# Shaping a minibinder against a bacterial 4Fe-4S domain

The target's only tryptophan sits in a loop, just past two lysines and an arginine. That is our landmark on this bacterial divergent 4Fe-4S mono-cluster domain-containing protein, and our binder is a helical protein of 72 residues.

Target sequence: MKKAYEGKDVTVYFDSEVCIHSGHCVKSLPSVFDVKKRPWIEADGAEAEEVMRVIDGCPSGALSYERREANGTETSGT

Starting binder: SRELMAVADELIREVRENEHKLSPRLRYLARRLERLRDNARSERDEDEMIGLLMIIKNRIDDEIEEAEAAAG

Nothing here comes from the bench: structures and effects on binding alike are computed.

The binder's third helix lies across that tryptophan, Trp40, and the target's Phe14, while its first helix meets the target's Val35 and Lys36. Every swap is in the binder, and each variant is compared with the parent sequence, the best design so far.

## Glu3Arg

We begin in the first helix, where Glu3 rests against the target's Lys36. Binding is evaluated for Glu3Arg, and the prediction is that it suffers. No reliable pose emerges, but placing a positive charge beside a lysine is a plausible cause.

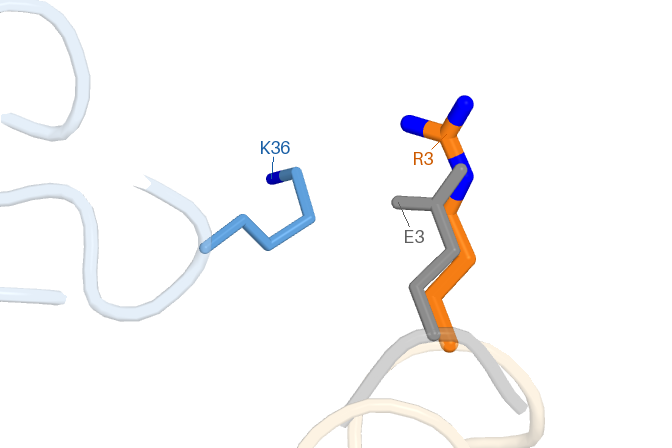
Glu3Arg beside target Lys36, with the old side chain gray, the new one orange and target residues blue. The close-ups each come from a single predicted structure, whose polar contacts are dashed; a bond that most other predictions lack is treated as absent in the text.

## Lys57Asn

In the third helix, Lys57 hydrogen-bonds to the backbone of target Val35 and touches Val35 and Trp40. Taken alone, Lys57Asn is predicted to bind about as tightly as the parent sequence. Asparagine keeps the backbone bond and the Trp40 contact, which may be why it can substitute. We keep lysine for now.

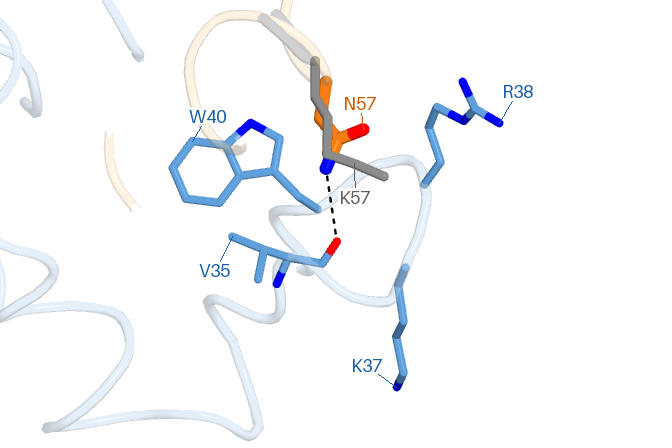
Lys57Asn with target Val35, Lys37, Arg38 and Trp40.

## Val7Leu/Asp47Leu

Val7 leans on the target's Val35 and Lys36. Asp47 makes a backbone hydrogen bond with target Gly23, touches His24 and forms a salt bridge with Lys27. When you put leucine at both positions, predicted affinity falls. The binder has no dependable placement. Leucine cannot make that salt bridge and might crowd position 7, so either swap could be responsible.

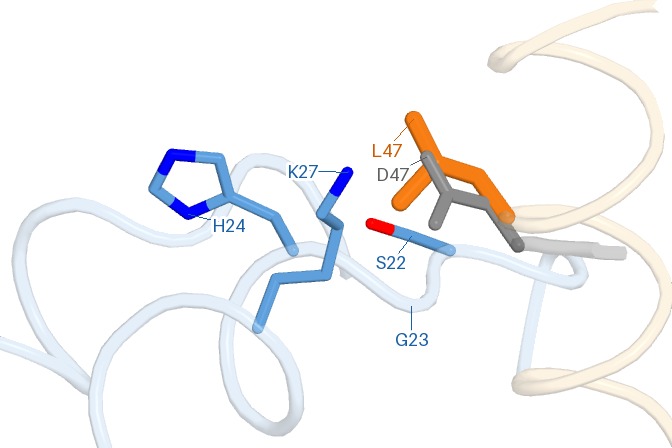
Asp47Leu with target Ser22, Gly23, His24 and Lys27.

## Val7Ile/Met54Tyr

Val7 changes again, together with Met54, which nestles among the target's Phe14, Val26 and Trp40. Modelled binding for Val7Ile/Met54Tyr comes out weaker, and the pose is uncertain. A rigid ring may fit poorly where flexible methionine sits, though isoleucine could contribute too.

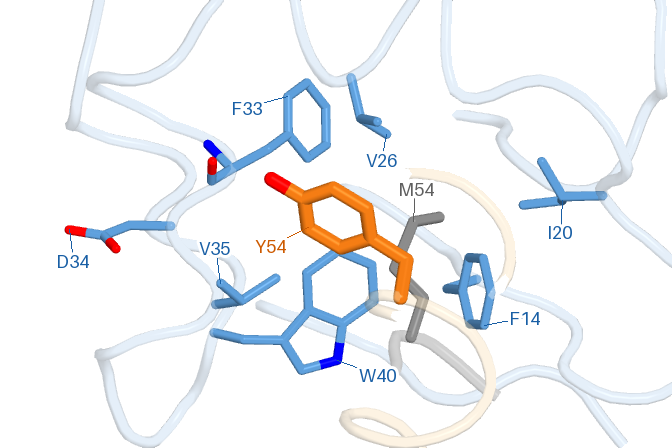
Met54Tyr amid target residues including Phe14, Val26 and Trp40.

## Met54Gln

Now Met54 alone changes, in that same hydrophobic pocket. Met54Gln is expected to bind less tightly than the parent sequence. We get no trustworthy structure, but glutamine has roughly methionine's length, so the likely cost is burying a polar amide.

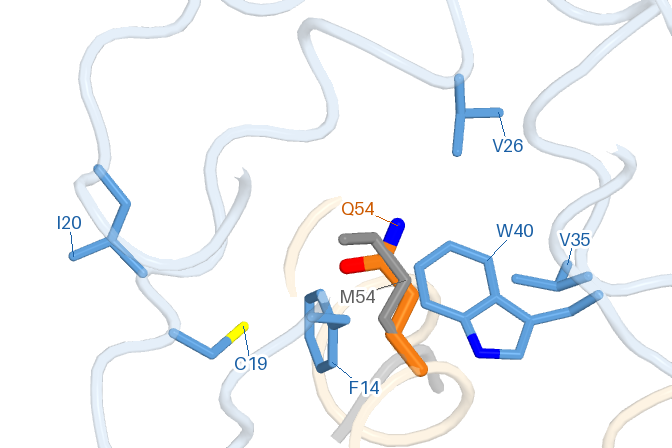
Met54Gln amid target residues including Phe14, Val26 and Trp40.

## Asp47Asn/Glu48Arg

Asp47 pairs with the target's Lys27, while its neighbor Glu48 only grazes target His21. Put Asp47Asn/Glu48Arg into the binder, and computed affinity drops. The docking is again unresolved. Losing the charge that faces Lys27 is a reasonable suspect, although this pair cannot isolate it.

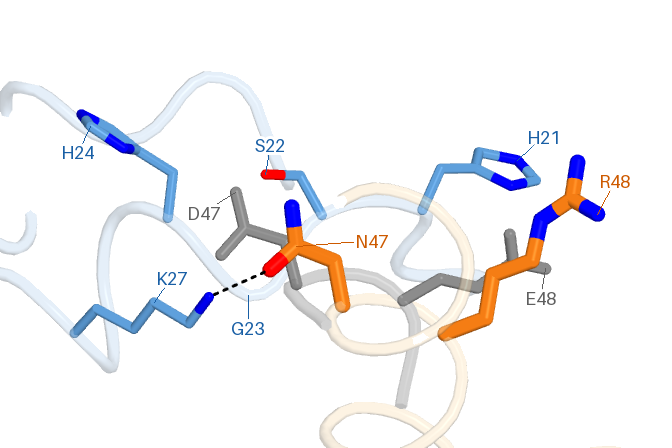
Asp47Asn/Glu48Arg near target His21, Gly23, His24 and Lys27.

## Glu48Arg/Leu53Met/Asn58Thr/Arg59Asn

On the target, Glu48 brushes His21 and Leu53 touches Val35. Asn58 lies against Lys3, Phe14 and Ser16 and hydrogen-bonds to Tyr5, while Arg59 just reaches Met1 and Ser16. Evaluated together, the four swaps improve predicted binding, and this variant becomes the parent sequence.

Thr58 keeps the packing, gives up the Tyr5 bond, and hydrogen-bonds to Trp40 and, through backbone, to Lys3. Asn59 bonds to Ser16, Met53 stays on Val35, and Arg48 remains peripheral. Short polar groups may suit this edge of the site, but no single swap can take the credit.

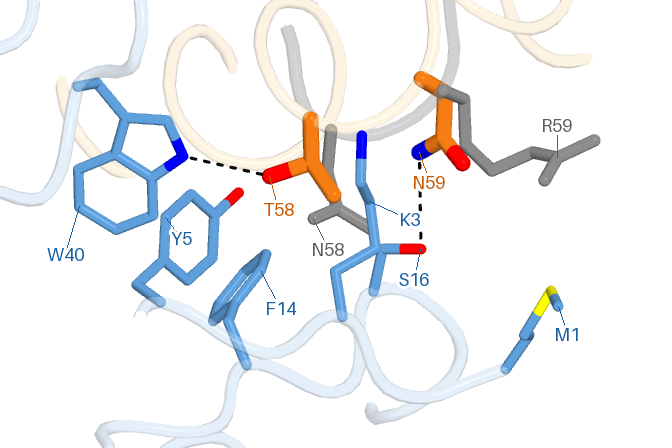
Asn58Thr/Arg59Asn near target Lys3, Tyr5, Phe14, Ser16 and Trp40.

## Glu43Ala/Gly51Asn

Glu43 forms another salt bridge with the target's Lys27, and Gly51 skims its Ile20, Ser22 and Gly23. This variant is predicted to bind far less tightly than the parent sequence. No convincing complex forms. Alanine removes a charge partner, and asparagine adds bulk where the chains pass close; either could matter.

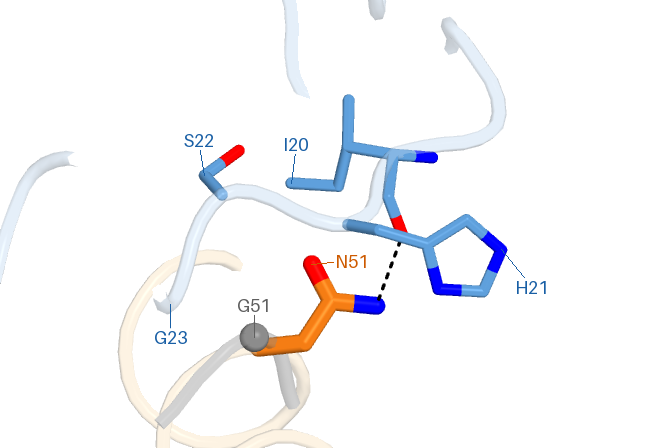
Gly51Asn beside target Ile20, His21, Ser22 and Gly23.

## Lys57Asn/Gly72Gln

In the current parent sequence, Lys57 bonds to the backbone of target Val35 and Lys37, touches Trp40, and sits near the like charge of Arg38. Gly72, at the binder's tail, has no lasting target contact. When you make both swaps, predicted affinity rises sharply, and we carry both forward.

Asn57 retains the Val35 bond and packs against Arg38 and Trp40. The binder's Ile50 gains contact with Val35 and its Ile60 with Arg38, while Met54 trades its Val26 contact for a backbone bond to Trp40. Relief of charge repulsion is an attractive explanation. But Lys57Asn was neutral earlier, so the changed background or Gln72 may matter, even though Gln72 makes no steady contact.

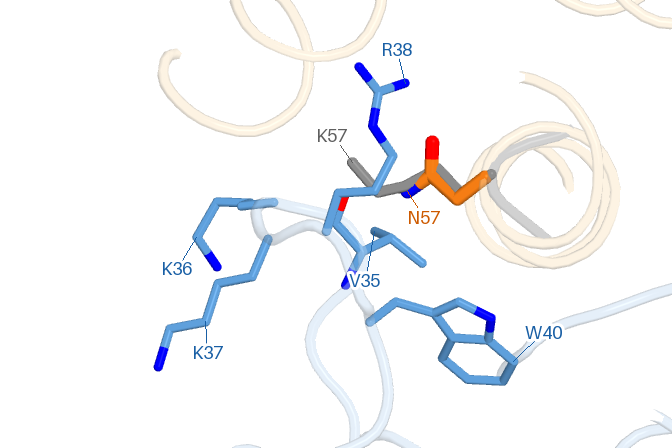
Lys57Asn with target Val35, Lys36, Lys37, Arg38 and Trp40.

## Arg48Gln

Arg48 lightly brushes the target's His21 and Ser22. Binding is evaluated for Arg48Gln, which neither helps nor hurts in the prediction. Glutamine brushes the same pair, suggesting that charge matters little here. Arginine stays.

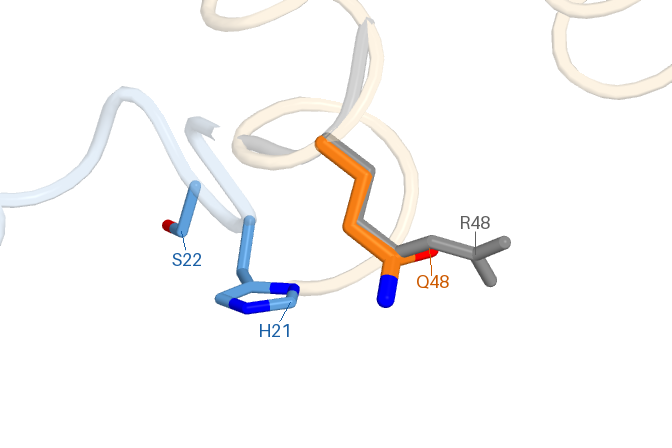
Arg48Gln near target His21 and Ser22.

## Val7Phe

Back in the first helix, Val7 now rests on just Lys36 of the target. On its own, Val7Phe is expected to bind far less tightly than the parent sequence. The ring still touches Lys36 and finds no new partner. The contacts don't explain the loss, though excess bulk is possible.

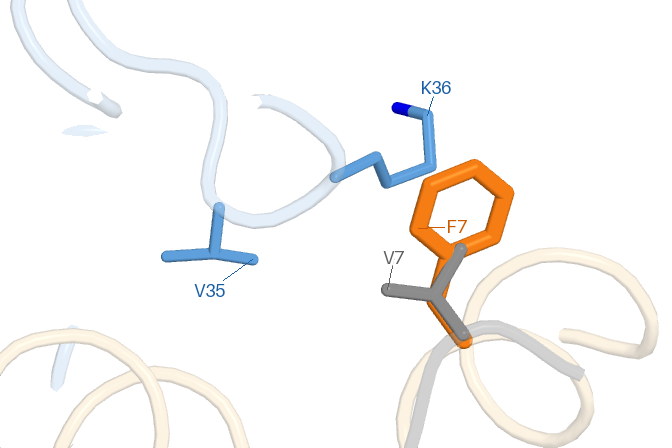
Val7Phe beside target Val35 and Lys36.

## Glu14Gln/Asp47Glu/Ile50Leu/Asp62Glu

Glu14 and Asp62 form salt bridges with the target's Arg38 and Lys3, respectively. Asp47 engages target Gly23, His24 and Lys27, and Ile50 lies against Gly23, Lys27 and Val35. Introduce these four conservative swaps, and modelled affinity falls steeply.

Positions 47, 50 and 62 keep their partners. Gln14, however, makes only a hydrogen bond to Arg38, and the binder's Met54 loses its backbone bond to Trp40. A few contacts appear elsewhere. The missing charge or small shifts in fit could be the cause, and we cannot separate them.

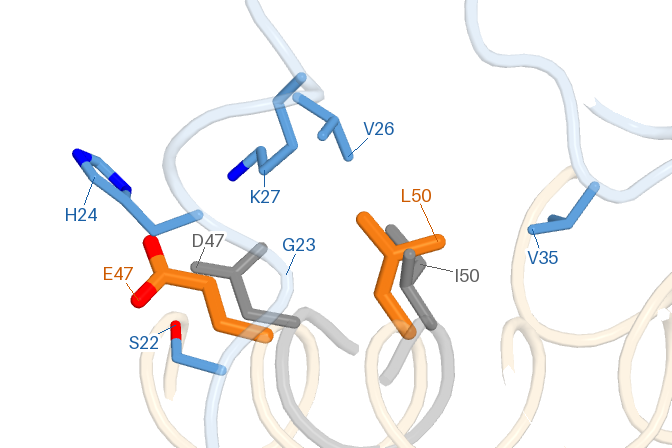
Asp47Glu/Ile50Leu near target Gly23, His24, Lys27 and Val35.

## Arg25Lys

From the second helix, Arg25 bonds to the backbone of target Ser16 and forms a salt bridge with Glu17. Computed binding for Arg25Lys is weaker. Lysine scarcely reaches either residue, so arginine's length and forked tip probably matter beyond its charge.

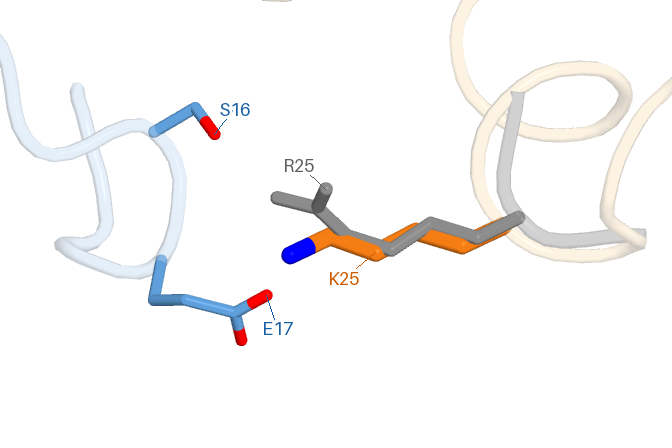
Arg25Lys with target Ser16 and Glu17.

## Asp62Thr

Asp62 pairs with the target's Lys3. Taken alone, Asp62Thr may well bind as tightly as the parent sequence, according to the prediction. Threonine only grazes Lys3, and nearby contacts rearrange, so this salt bridge looks dispensable. The parent sequence is unchanged.

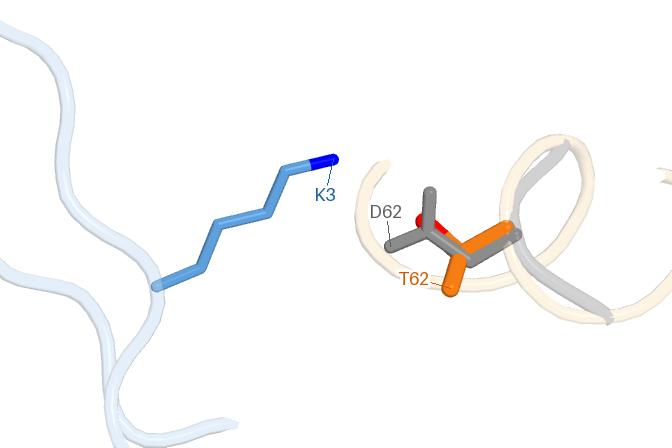
Asp62Thr beside target Lys3.

## Gly51Glu/Asp61Leu

Gly51 passes close to the target's Ile20, Ser22 and Gly23, and Asp61 packs against target Arg38 and forms a salt bridge with it. With both swaps in the binder, predicted affinity drops a long way.

Glu51 touches His21 and gains backbone hydrogen bonds from Ser22 and Gly23, but the binder's Asp47 loses its bonds to Gly23 and His24. Leu61 keeps the Arg38 packing without the charge pair. Glutamate may wedge the helix away, though the lost salt bridge could also be responsible.

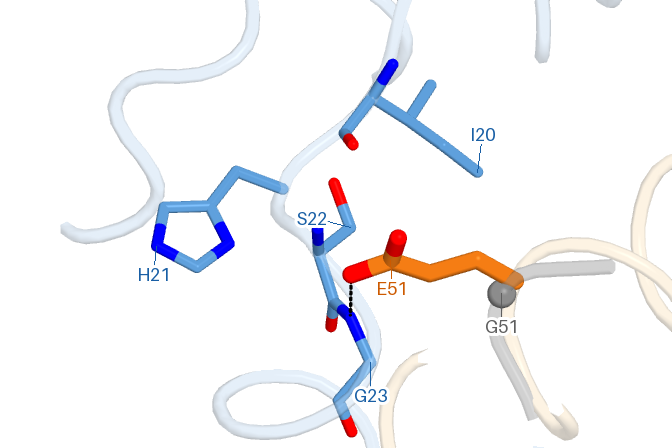
Gly51Glu beside target Ile20, His21, Ser22 and Gly23.

## Val7Ala

We return to Val7, against the target's Lys36. Binding is evaluated for Val7Ala, which is predicted to help, and alanine joins the parent sequence. Ala7 still touches Lys36, and the binder's Asn57 gains a hydrogen bond to target Arg38. A smaller, helix-friendly residue may let the binder settle better, consistent with the losses in every variant that enlarges this position.

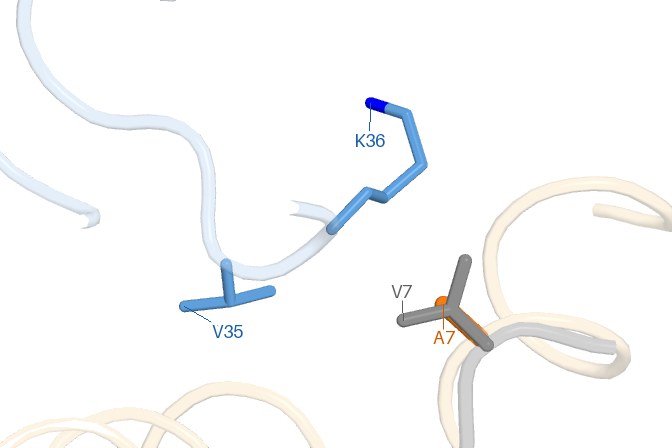
Val7Ala beside target Val35 and Lys36.

## Met54Val

Met54 now contacts the target's Phe14, Val26 and Trp40, with a backbone bond to Trp40. By itself, Met54Val is expected to bind far less tightly than the parent sequence. Valine still touches both rings but loses Val26 and the bond, and the binder's Asp47 lets go of target His24. Alongside glutamine and tyrosine, this suggests the pocket needs length, flexibility and nonpolar character together.

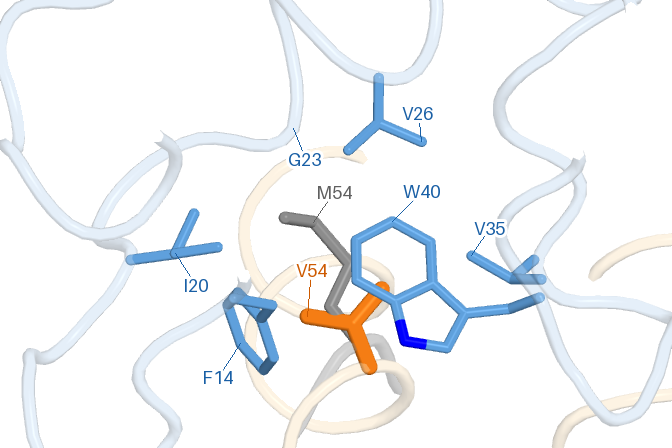
Met54Val amid target residues including Phe14, Val26 and Trp40.

## Arg48Thr

Arg48 still makes glancing contact with the target's His21 and Ser22. When you put threonine there, predicted affinity holds. Thr48 brushes only His21, again suggesting a tolerant position, and we keep arginine.

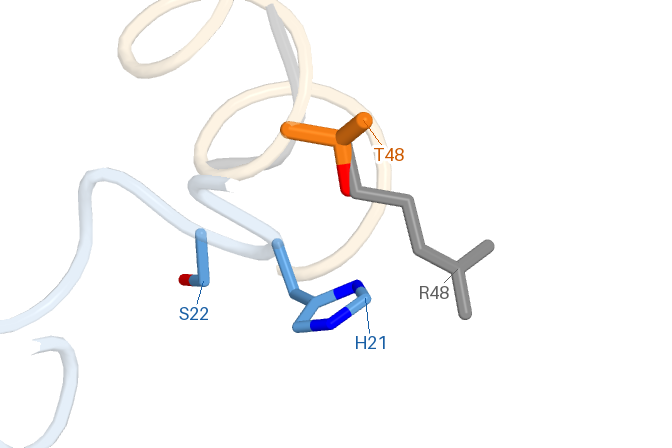
Arg48Thr near target His21 and Ser22.

## What this target wants

The best design carries Val7Ala/Glu48Arg/Leu53Met/Lys57Asn/Asn58Thr/Arg59Asn/Gly72Gln. It has a confidently modelled interface and is predicted to bind far better than the start.

Final binder: SRELMAAADELIREVRENEHKLSPRLRYLARRLERLRDNARSERDEDRMIGLMMIINTNIDDEIEEAEAAAQ

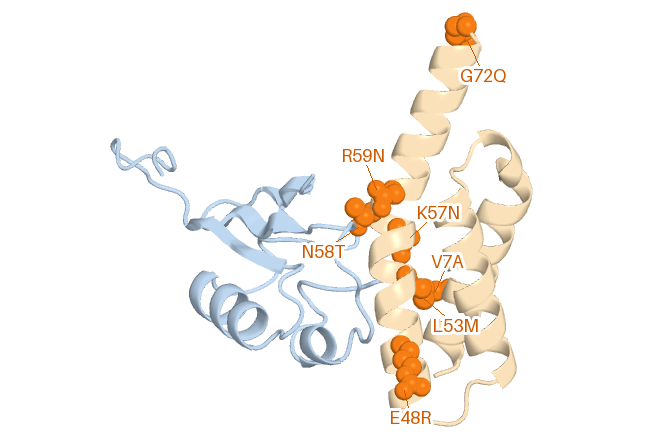
The final complex, with the target pale blue, the binder pale orange and side chains that differ from the start as orange spheres.

The predictions favor methionine at binder position 54, among the target's Phe14, Val26 and Trp40, flanked by hydrophobic Ile50, Met53 and Ile55. Around that core they favor short polar residues at 57, 58 and 59, bonding to the target's Val35 backbone, Arg38, Trp40 and Ser16, though those gains come from combined swaps.

They also favor charges that complement the target: binder Glu3 beside Lys36, and Arg25 reaching toward Ser16 and Glu17. The case for keeping binder Glu43 and Asp47 opposite Lys27, and Glu14 and Asp61 opposite Arg38, rests on grouped changes. Binder positions 48 and 62 appear forgiving.

Finally, the predictions favor alanine at binder position 7 and, less certainly, glycine at 51. Avoid bulk at those two spots, arginine at 3, lysine at 25, and a polar or short side chain at 54.